The target was an HTH asnC-type domain-containing protein.

Target sequence: MGLDSTDRAILRELQRDGRMSYAGLGAAVGLSAPAVRQRVRRLTETGVLQVAGIVDPLALGRPVMALLGIRAGGDLRAVADALAELGEVTRVAVTAGSFQLFAEVACVSARALLDLVEDRVKSIDGVTSCEPFPYFSLHHHTPQIP

Starting minibinder: GPDHDLLPLTPSNIEAARDVEEAMRAATVEGDYEKAKRILRKRIRILKAEGNPAYAIALEFLEAID

In silico complex, binder last:
Amino acid sequence: MGLDSTDRAILRELQRDGRMSYAGLGAAVGLSAPAVRQRVRRLTETGVLQVAGIVDPLALGRPVMALLGIRAGGDLRAVADALAELGEVTRVAVTAGSFQLFAEVACVSARALLDLVEDRVKSIDGVTSCEPFPYFSLHHHTPQIP
Amino acid sequence: GPDHDLLPLTPSNIEAARDVEEAMRAATVEGDYEKAKRILRKRIRILKAEGNPAYAIALEFLEAID
Repeated sequence: MGLDSTDRAILRELQRDGRMSYAGLGAAVGLSAPAVRQRVRRLTETGVLQVAGIVDPLALGRPVMALLGIRAGGDLRAVADALAELGEVTRVAVTAGSFQLFAEVACVSARALLDLVEDRVKSIDGVTSCEPFPYFSLHHHTPQIP
Repeated sequence: GPDHDLLPLTPSNIEAARDVEEAMRAATVEGDYEKAKRILRKRIRILKAEGNPAYAIALEFLEAID
């Protein structure tokens, strides 16, 4: 990660207020608005920064959330990419353990969750199993890891 | 956050969540849908007898596999 101290300061300010103007950021970190804009553009384009609104999944009609534990072989990057194409999937991680991937999902119903697991996730080349862990409570939630 | 609490963390609700997870593993990993249904039906009866509205969550999963 090639972040300098100014990049980190910008990121900290945007974590507190994702709607802060470039002029406001500049005042906070000691840079001109154009200089901040260029840094924010680079941070966004490289995937370090994403500014987004937080929306309650229940308000979107997706109350059934789960973590999927996925066992897979072969090209794990290709599996992760295929998982990320599924509309219900909000995060994918490649791991080193009993599961090779975790995928966080939000579904419209328990039937939709089961169909996602049985018909779509398990159909991805390389996936050998998919175990859902439905959520019944969330105590800490950040916009970058829904 | 509190806006993402789907169920209060009571002992009865934790047991229900454990059973839903076990039923889903039985169905999706073991391929044993009858075991999954038995687990969910038993938990639904217990929750209804307690007057615990969490039975509706278990019922949703039962209907998904039934």

Every effect on binding described here, like every structure, was predicted by computation rather than measured.

The first variant carried the binder substitutions V29K and E60V. In the starting design, which served as the parent, V29 in helix 1 lay against target E131, and E60 in helix 3 touched target A110 and hydrogen-bonded to its backbone. The predicted effect was strongly negative, and the parent was kept. The variant could not be placed reliably on the target. Valine cannot make the glutamate's hydrogen bond, and lysine may have fitted poorly despite the nearby acid, so either could have been responsible.

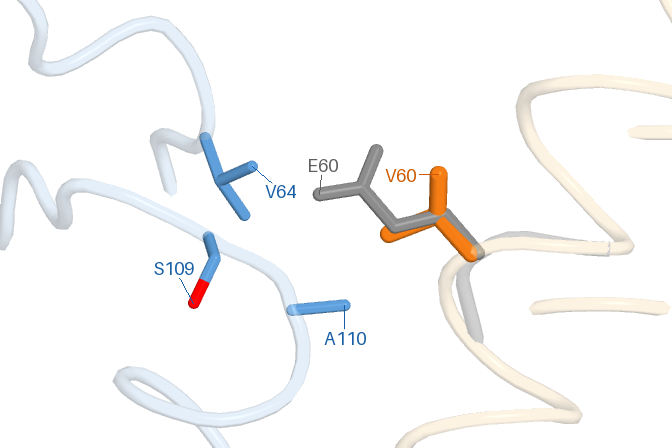
E60V near target V64, S109 and A110, overlaid on the parent's pose, with the old side chain gray, the new one orange and target residues blue. Throughout, dashed lines are the polar contacts of just the one model drawn; only those that persist from model to model count as bonds in the text.

G1L and L7Y both changed the binder's N-terminal loop. G1 had only grazed target H139 and H140, while L7 rested on target F136 and shared a backbone hydrogen bond with it. With a neutral predicted effect, the pair was not adopted. L1 reached target I54, V55, D56 and H141, and binder D3 gained a hydrogen bond to target H139. However, Y7 nearly lost touch with F136 and binder L9 left H139, so gains and losses may have cancelled.

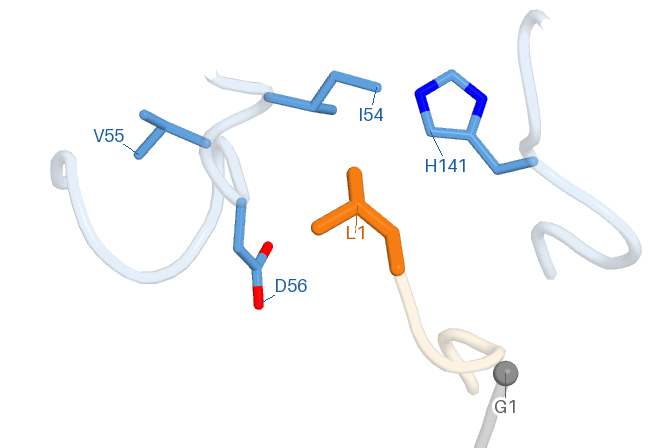
G1L with target I54, V55, D56 and H141, the parent overlaid on the variant's pose.

Next came L9I and T28D. Loop residue L9 had contacted target F136, S137 and H139. T28, in helix 1, sat against target V117, E118 and P132, its backbone hydrogen-bonded to target K122. The effect was predicted to be strongly negative. No dependable pose emerged, but aspartate would put a negative charge beside E118 in a partly nonpolar site, a plausible cost that could not be separated from that of L9I.

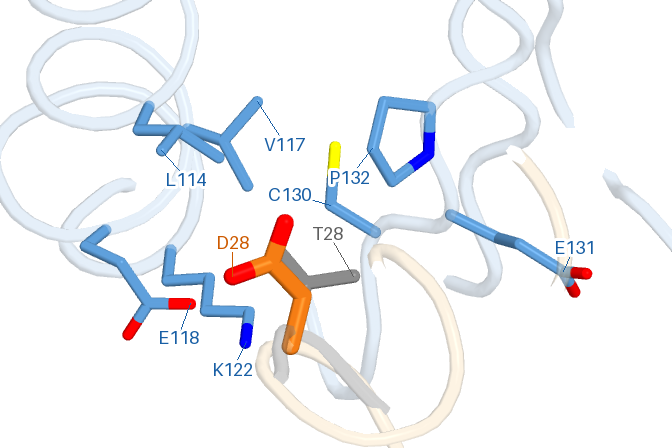
T28D among target V117, E118, K122 and P132.

H4Y was paired with R25Y. In the loop, H4 had touched target D56, L138 and H141 and made a backbone hydrogen bond with L138, while R25 in helix 1 formed a salt bridge with target E131. Here the predicted effect was negative. The binding geometry was uncertain, though tyrosine at position 25 could not have preserved the charge pairing.

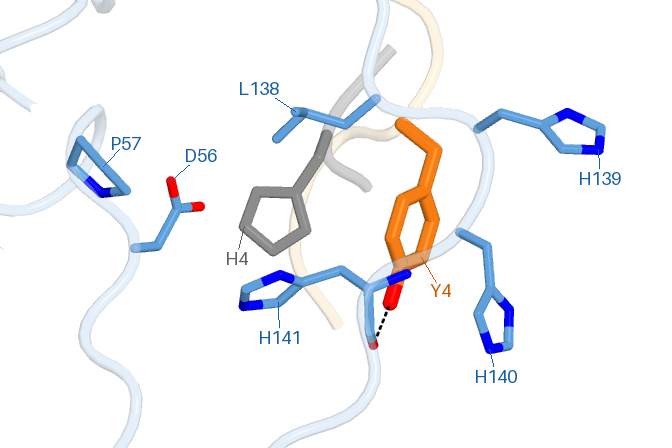
H4Y beside target D56, L138 and H141.

Another variant combined E21M and A64W. E21 in helix 1 had rested on target F133, close to the like charge of target E131, and A64 in helix 3 lay against target A110 and R111. A large negative effect was predicted, with no trustworthy model of the complex. Tryptophan may have been too bulky for the alanine's place, outweighing any relief of repulsion at position 21.

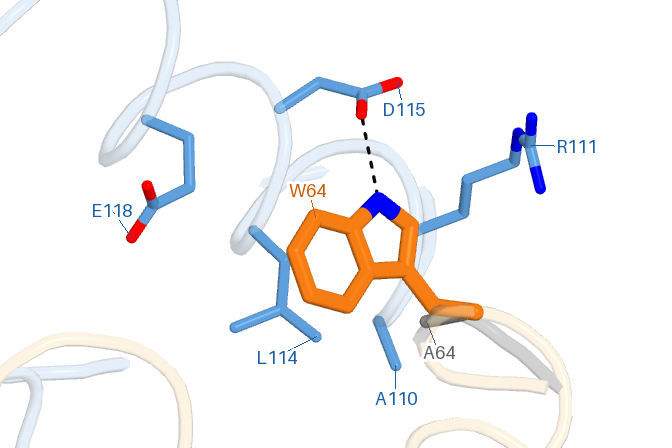
A64W near target A110, R111 and L114.

D5Q and E60W each replaced an acidic binder residue that made a hydrogen bond, D5 to target S137 and E60 to the backbone of target A110. Their predicted effect was negative. The new contacts could not be established, and the loss of either bond might have contributed.

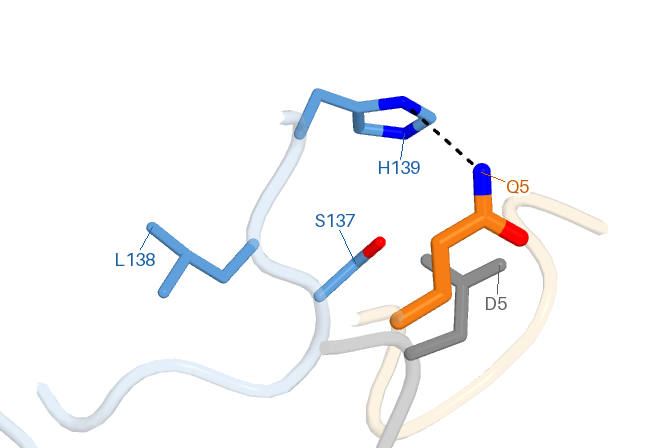
D5Q alongside target S137, L138 and H139.

H4Y returned with D3S. Binder D3 had no consistent target contact, whereas H4 lay among target D56, L138 and H141. This combination was neutral in the prediction, and the parent stayed. Y4 kept the backbone bond with L138, touched target L58, M65 and L138, and hydrogen-bonded to the backbone of target P63. S3 only brushed the target, and binder D5 lost its bond to target S137. Tyrosine thus seemed acceptable at position 4, pointing to R25Y as the likelier problem in the earlier pair.

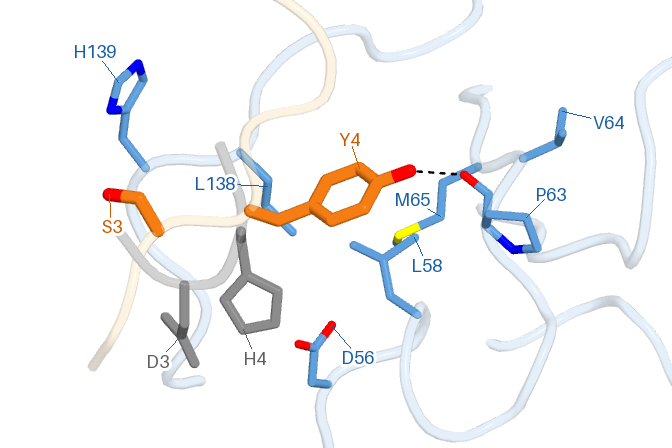
H4Y and D3S with target L58, P63, M65, L138 and H139.

In helix 3, F61Y was made together with A64T. F61 had contacted target A110 and P134, and A64 target A110 and R111. The predicted effect was large and negative, and the variant had no well-defined placement. Either the added hydroxyl at position 61 or the branched side chain at 64 could have disturbed a close fit around A110.

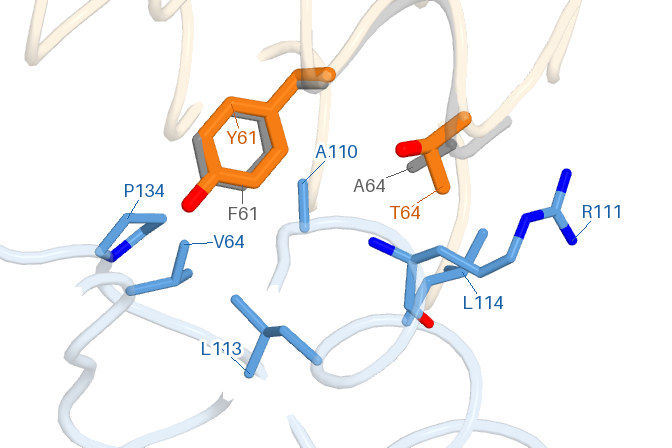
F61Y and A64T facing target A110, R111 and P134.

H4T and L6M altered loop residues that both touched the target and paired with its backbone, H4 at L138 and L6 at F136. Predicted binding was essentially unchanged, so neither was retained. T4 touched target L58, M6 spread over target Y135, F136 and S137, and binder D5 lost its hydrogen bond to S137. The methionine's broader packing may have offset the loop's lost hydrogen bonds.

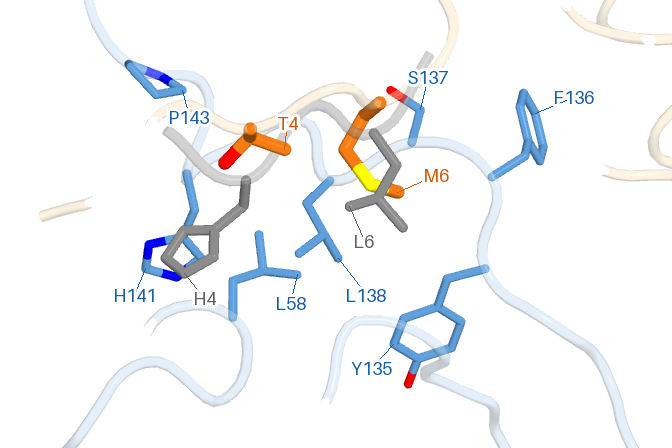
L6M and H4T near target L58, Y135, F136 and S137.

R25I and T28S were neighbors on helix 1, where R25 had paired with target E131 and T28 nestled against target V117, E118 and P132. Together they had a strongly negative predicted effect. No reliable structure was obtained, but isoleucine removes the charge needed for the salt bridge, and serine lacks a methyl group that probably helped threonine pack.

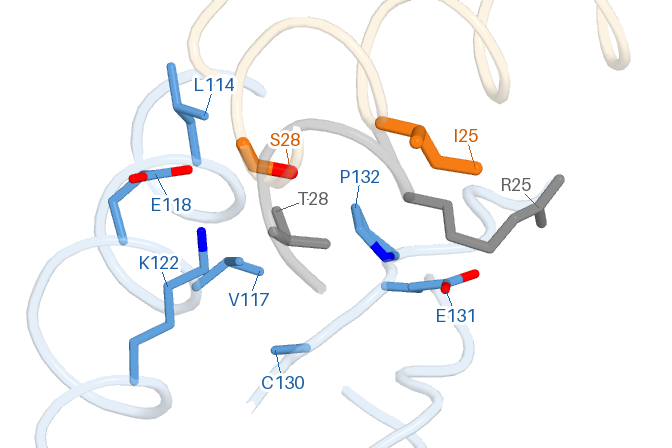
T28S and R25I with target V117, E118, E131 and P132.

D5Q was then tried with V29K. Binder D5 had hydrogen-bonded to target S137, and V29 had leaned on target E131. The predicted effect came out negative, with the pose unresolved. Both variants containing V29K had fared poorly, suggesting that compact packing suited this position better than a long, charged side chain, although neither isolated it.

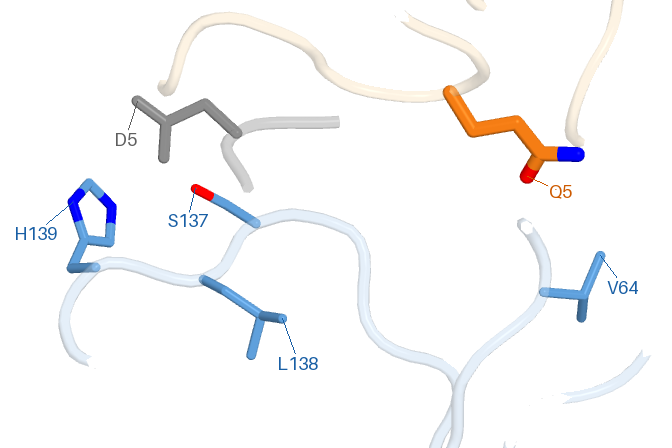
D5Q near target V64, S137, L138 and H139, overlaid on the parent's pose.

A further helix 3 variant joined F61Y to I65L. F61 had sat against target A110 and P134, and I65 made only glancing contact with target L114. The predicted effect was positive, and this variant became the parent. Y61 and L65 kept much the same contacts, while the backbone of binder D66 gained a hydrogen bond to target R111 and binder L9 moved off target H139. These small shifts did not clearly explain the gain. The result did suggest that A64T had been the harmful partner of F61Y earlier.

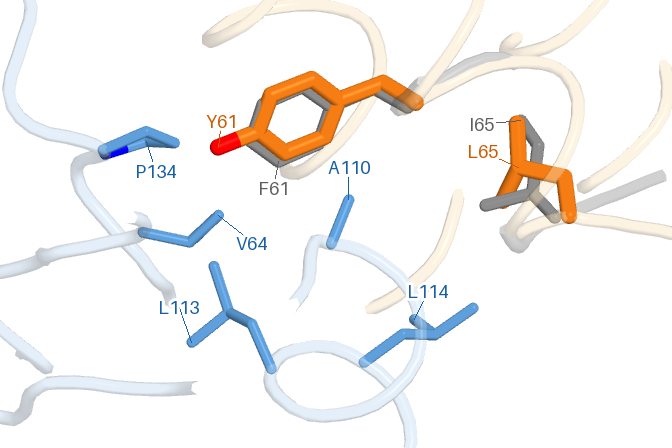
F61Y and I65L beside target A110, L114 and P134.

On that parent, D5Q was combined with E21V. D5 now had no stable target contact, and E21 still lay on target F133 near target E131. A positive effect was predicted, and both substitutions were carried forward. V21 kept the F133 contact without the negative charge, and Q5 reached target P63 and V64. Binder T28 gained a hydrogen bond to the backbone of target C130, while binder D66 lost its bond to R111. Relief of repulsion, new loop packing or both could have helped. The earlier losses with D5Q now seemed more likely due to E60W and V29K.

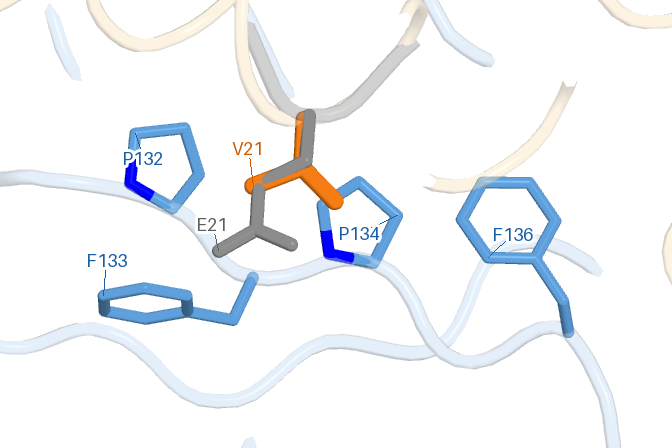
E21V with target P132, F133, P134 and F136.

L9K and A64Y followed. In this parent, L9 touched target S137 and H139, and A64 remained against target A110 and R111. The prediction showed a strongly negative effect and left the pose in doubt. Tryptophan, threonine and tyrosine at position 64 had each accompanied a large loss, consistent with room for little more than a methyl group, though the lysine may also have hurt.

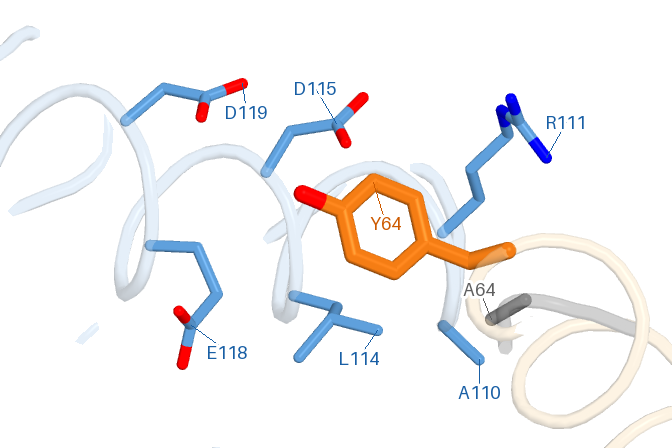
A64Y near target A110, R111 and L114.

M24A was tested with E60W. M24 in helix 1 had covered target P132, and E60 held its hydrogen bond to the backbone of target A110. Their joint predicted effect was strongly negative. Without a credible pose the cause remained an inference: alanine would give up packing on the proline, and tryptophan would put a bulky ring in place of the hydrogen-bonding carboxylate.

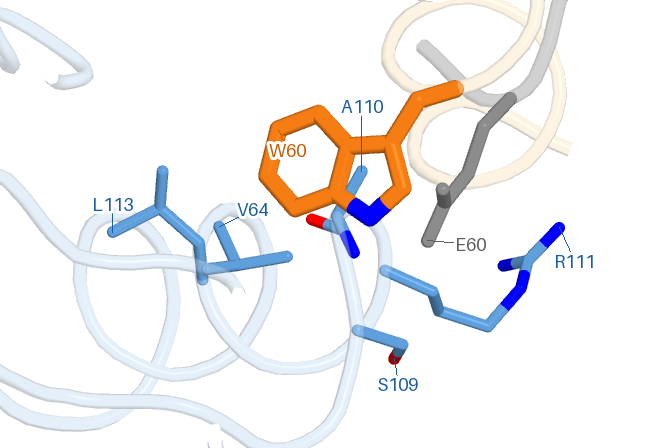
E60W near target S109, A110 and R111, overlaid on the parent's pose.

L6N and D66N lay at opposite ends of the binder. L6 had been resting against target F136, S137 and L138, and D66 scarcely reached target R111. The predicted effect was positive, making this variant the new parent. N6 formed a backbone hydrogen bond with F136, while N66 stayed marginal. Binder H4 gained contact with target V64, and binder Q5 shifted from V64 to target M65 and hydrogen-bonded to the backbone of target P63. The loop may have settled better, although removing a negative charge at position 66 could also have mattered.

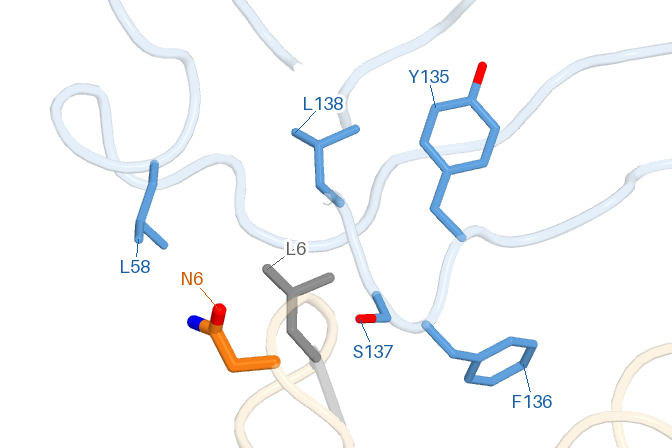
L6N alongside target Y135, F136, S137 and L138.

E60R and N66G were made together. E60 had touched target A110 and bonded to its backbone, and N66 lightly brushed target R111. The predicted effect was negative, so the parent stood. R60 hardly reached A110 and G66 made no lasting contact, although binder H4 gained a hydrogen bond to the backbone of target Y135. A110 begins a target helix, where exposed backbone NH groups tend to favor an acidic acceptor. That could explain why valine, tryptophan and arginine at position 60 all appeared in poorer variants.

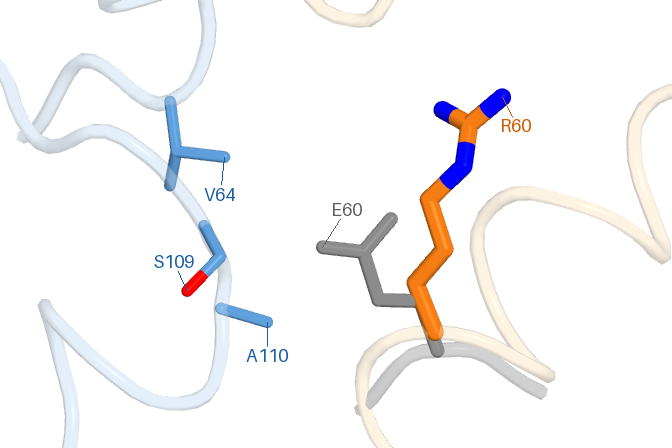
E60R beside target V64, S109 and A110.

The best design carried D5Q, L6N, E21V, F61Y, I65L and D66N, whose combined predicted effect relative to the start was strongly positive. Its interface was modelled with confidence.

Best design: GPDHQNLPLTPSNIEAARDVVEAMRAATVEGDYEKAKRILRKRIRILKAEGNPAYAIALEYLEALN

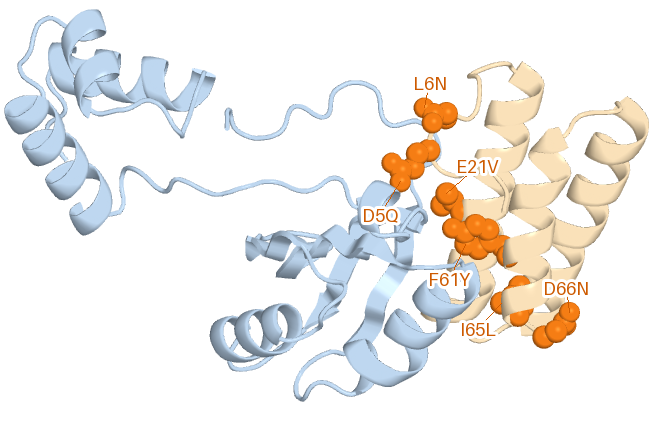
The whole final complex, with the target pale blue, the binder pale orange and side chains that differ from the start as orange spheres.

Because substitutions came in pairs, the preferences of single positions remained inferences. On binder helix 1, the predictions favored an uncharged V21 on target F133, the nonpolar M24 on target P132, and a positive R25 and compact V29 at target E131. T28 supplied both packing and hydrogen bonds. In helix 2, the unvaried Y33 touched target L114 and hydrogen-bonded to target E118. Helix 3 did best with an acidic E60 at the backbone of target A110, an aromatic residue at 61 against target P134, and a small A64 against target A110 and R111.

The binder's N-terminal loop tolerated more variety. In the best design, polar Q5 and N6, together with L7, paired with the target backbone at L138 and F136, while the nonpolar binder residues L7, A17, V20 and I57 gathered around F136. The predictions argued against acidic side chains at binder positions 21 and 28, lysine at 29, anything larger than alanine at 64, trimming M24 or T28, and giving up R25 or E60.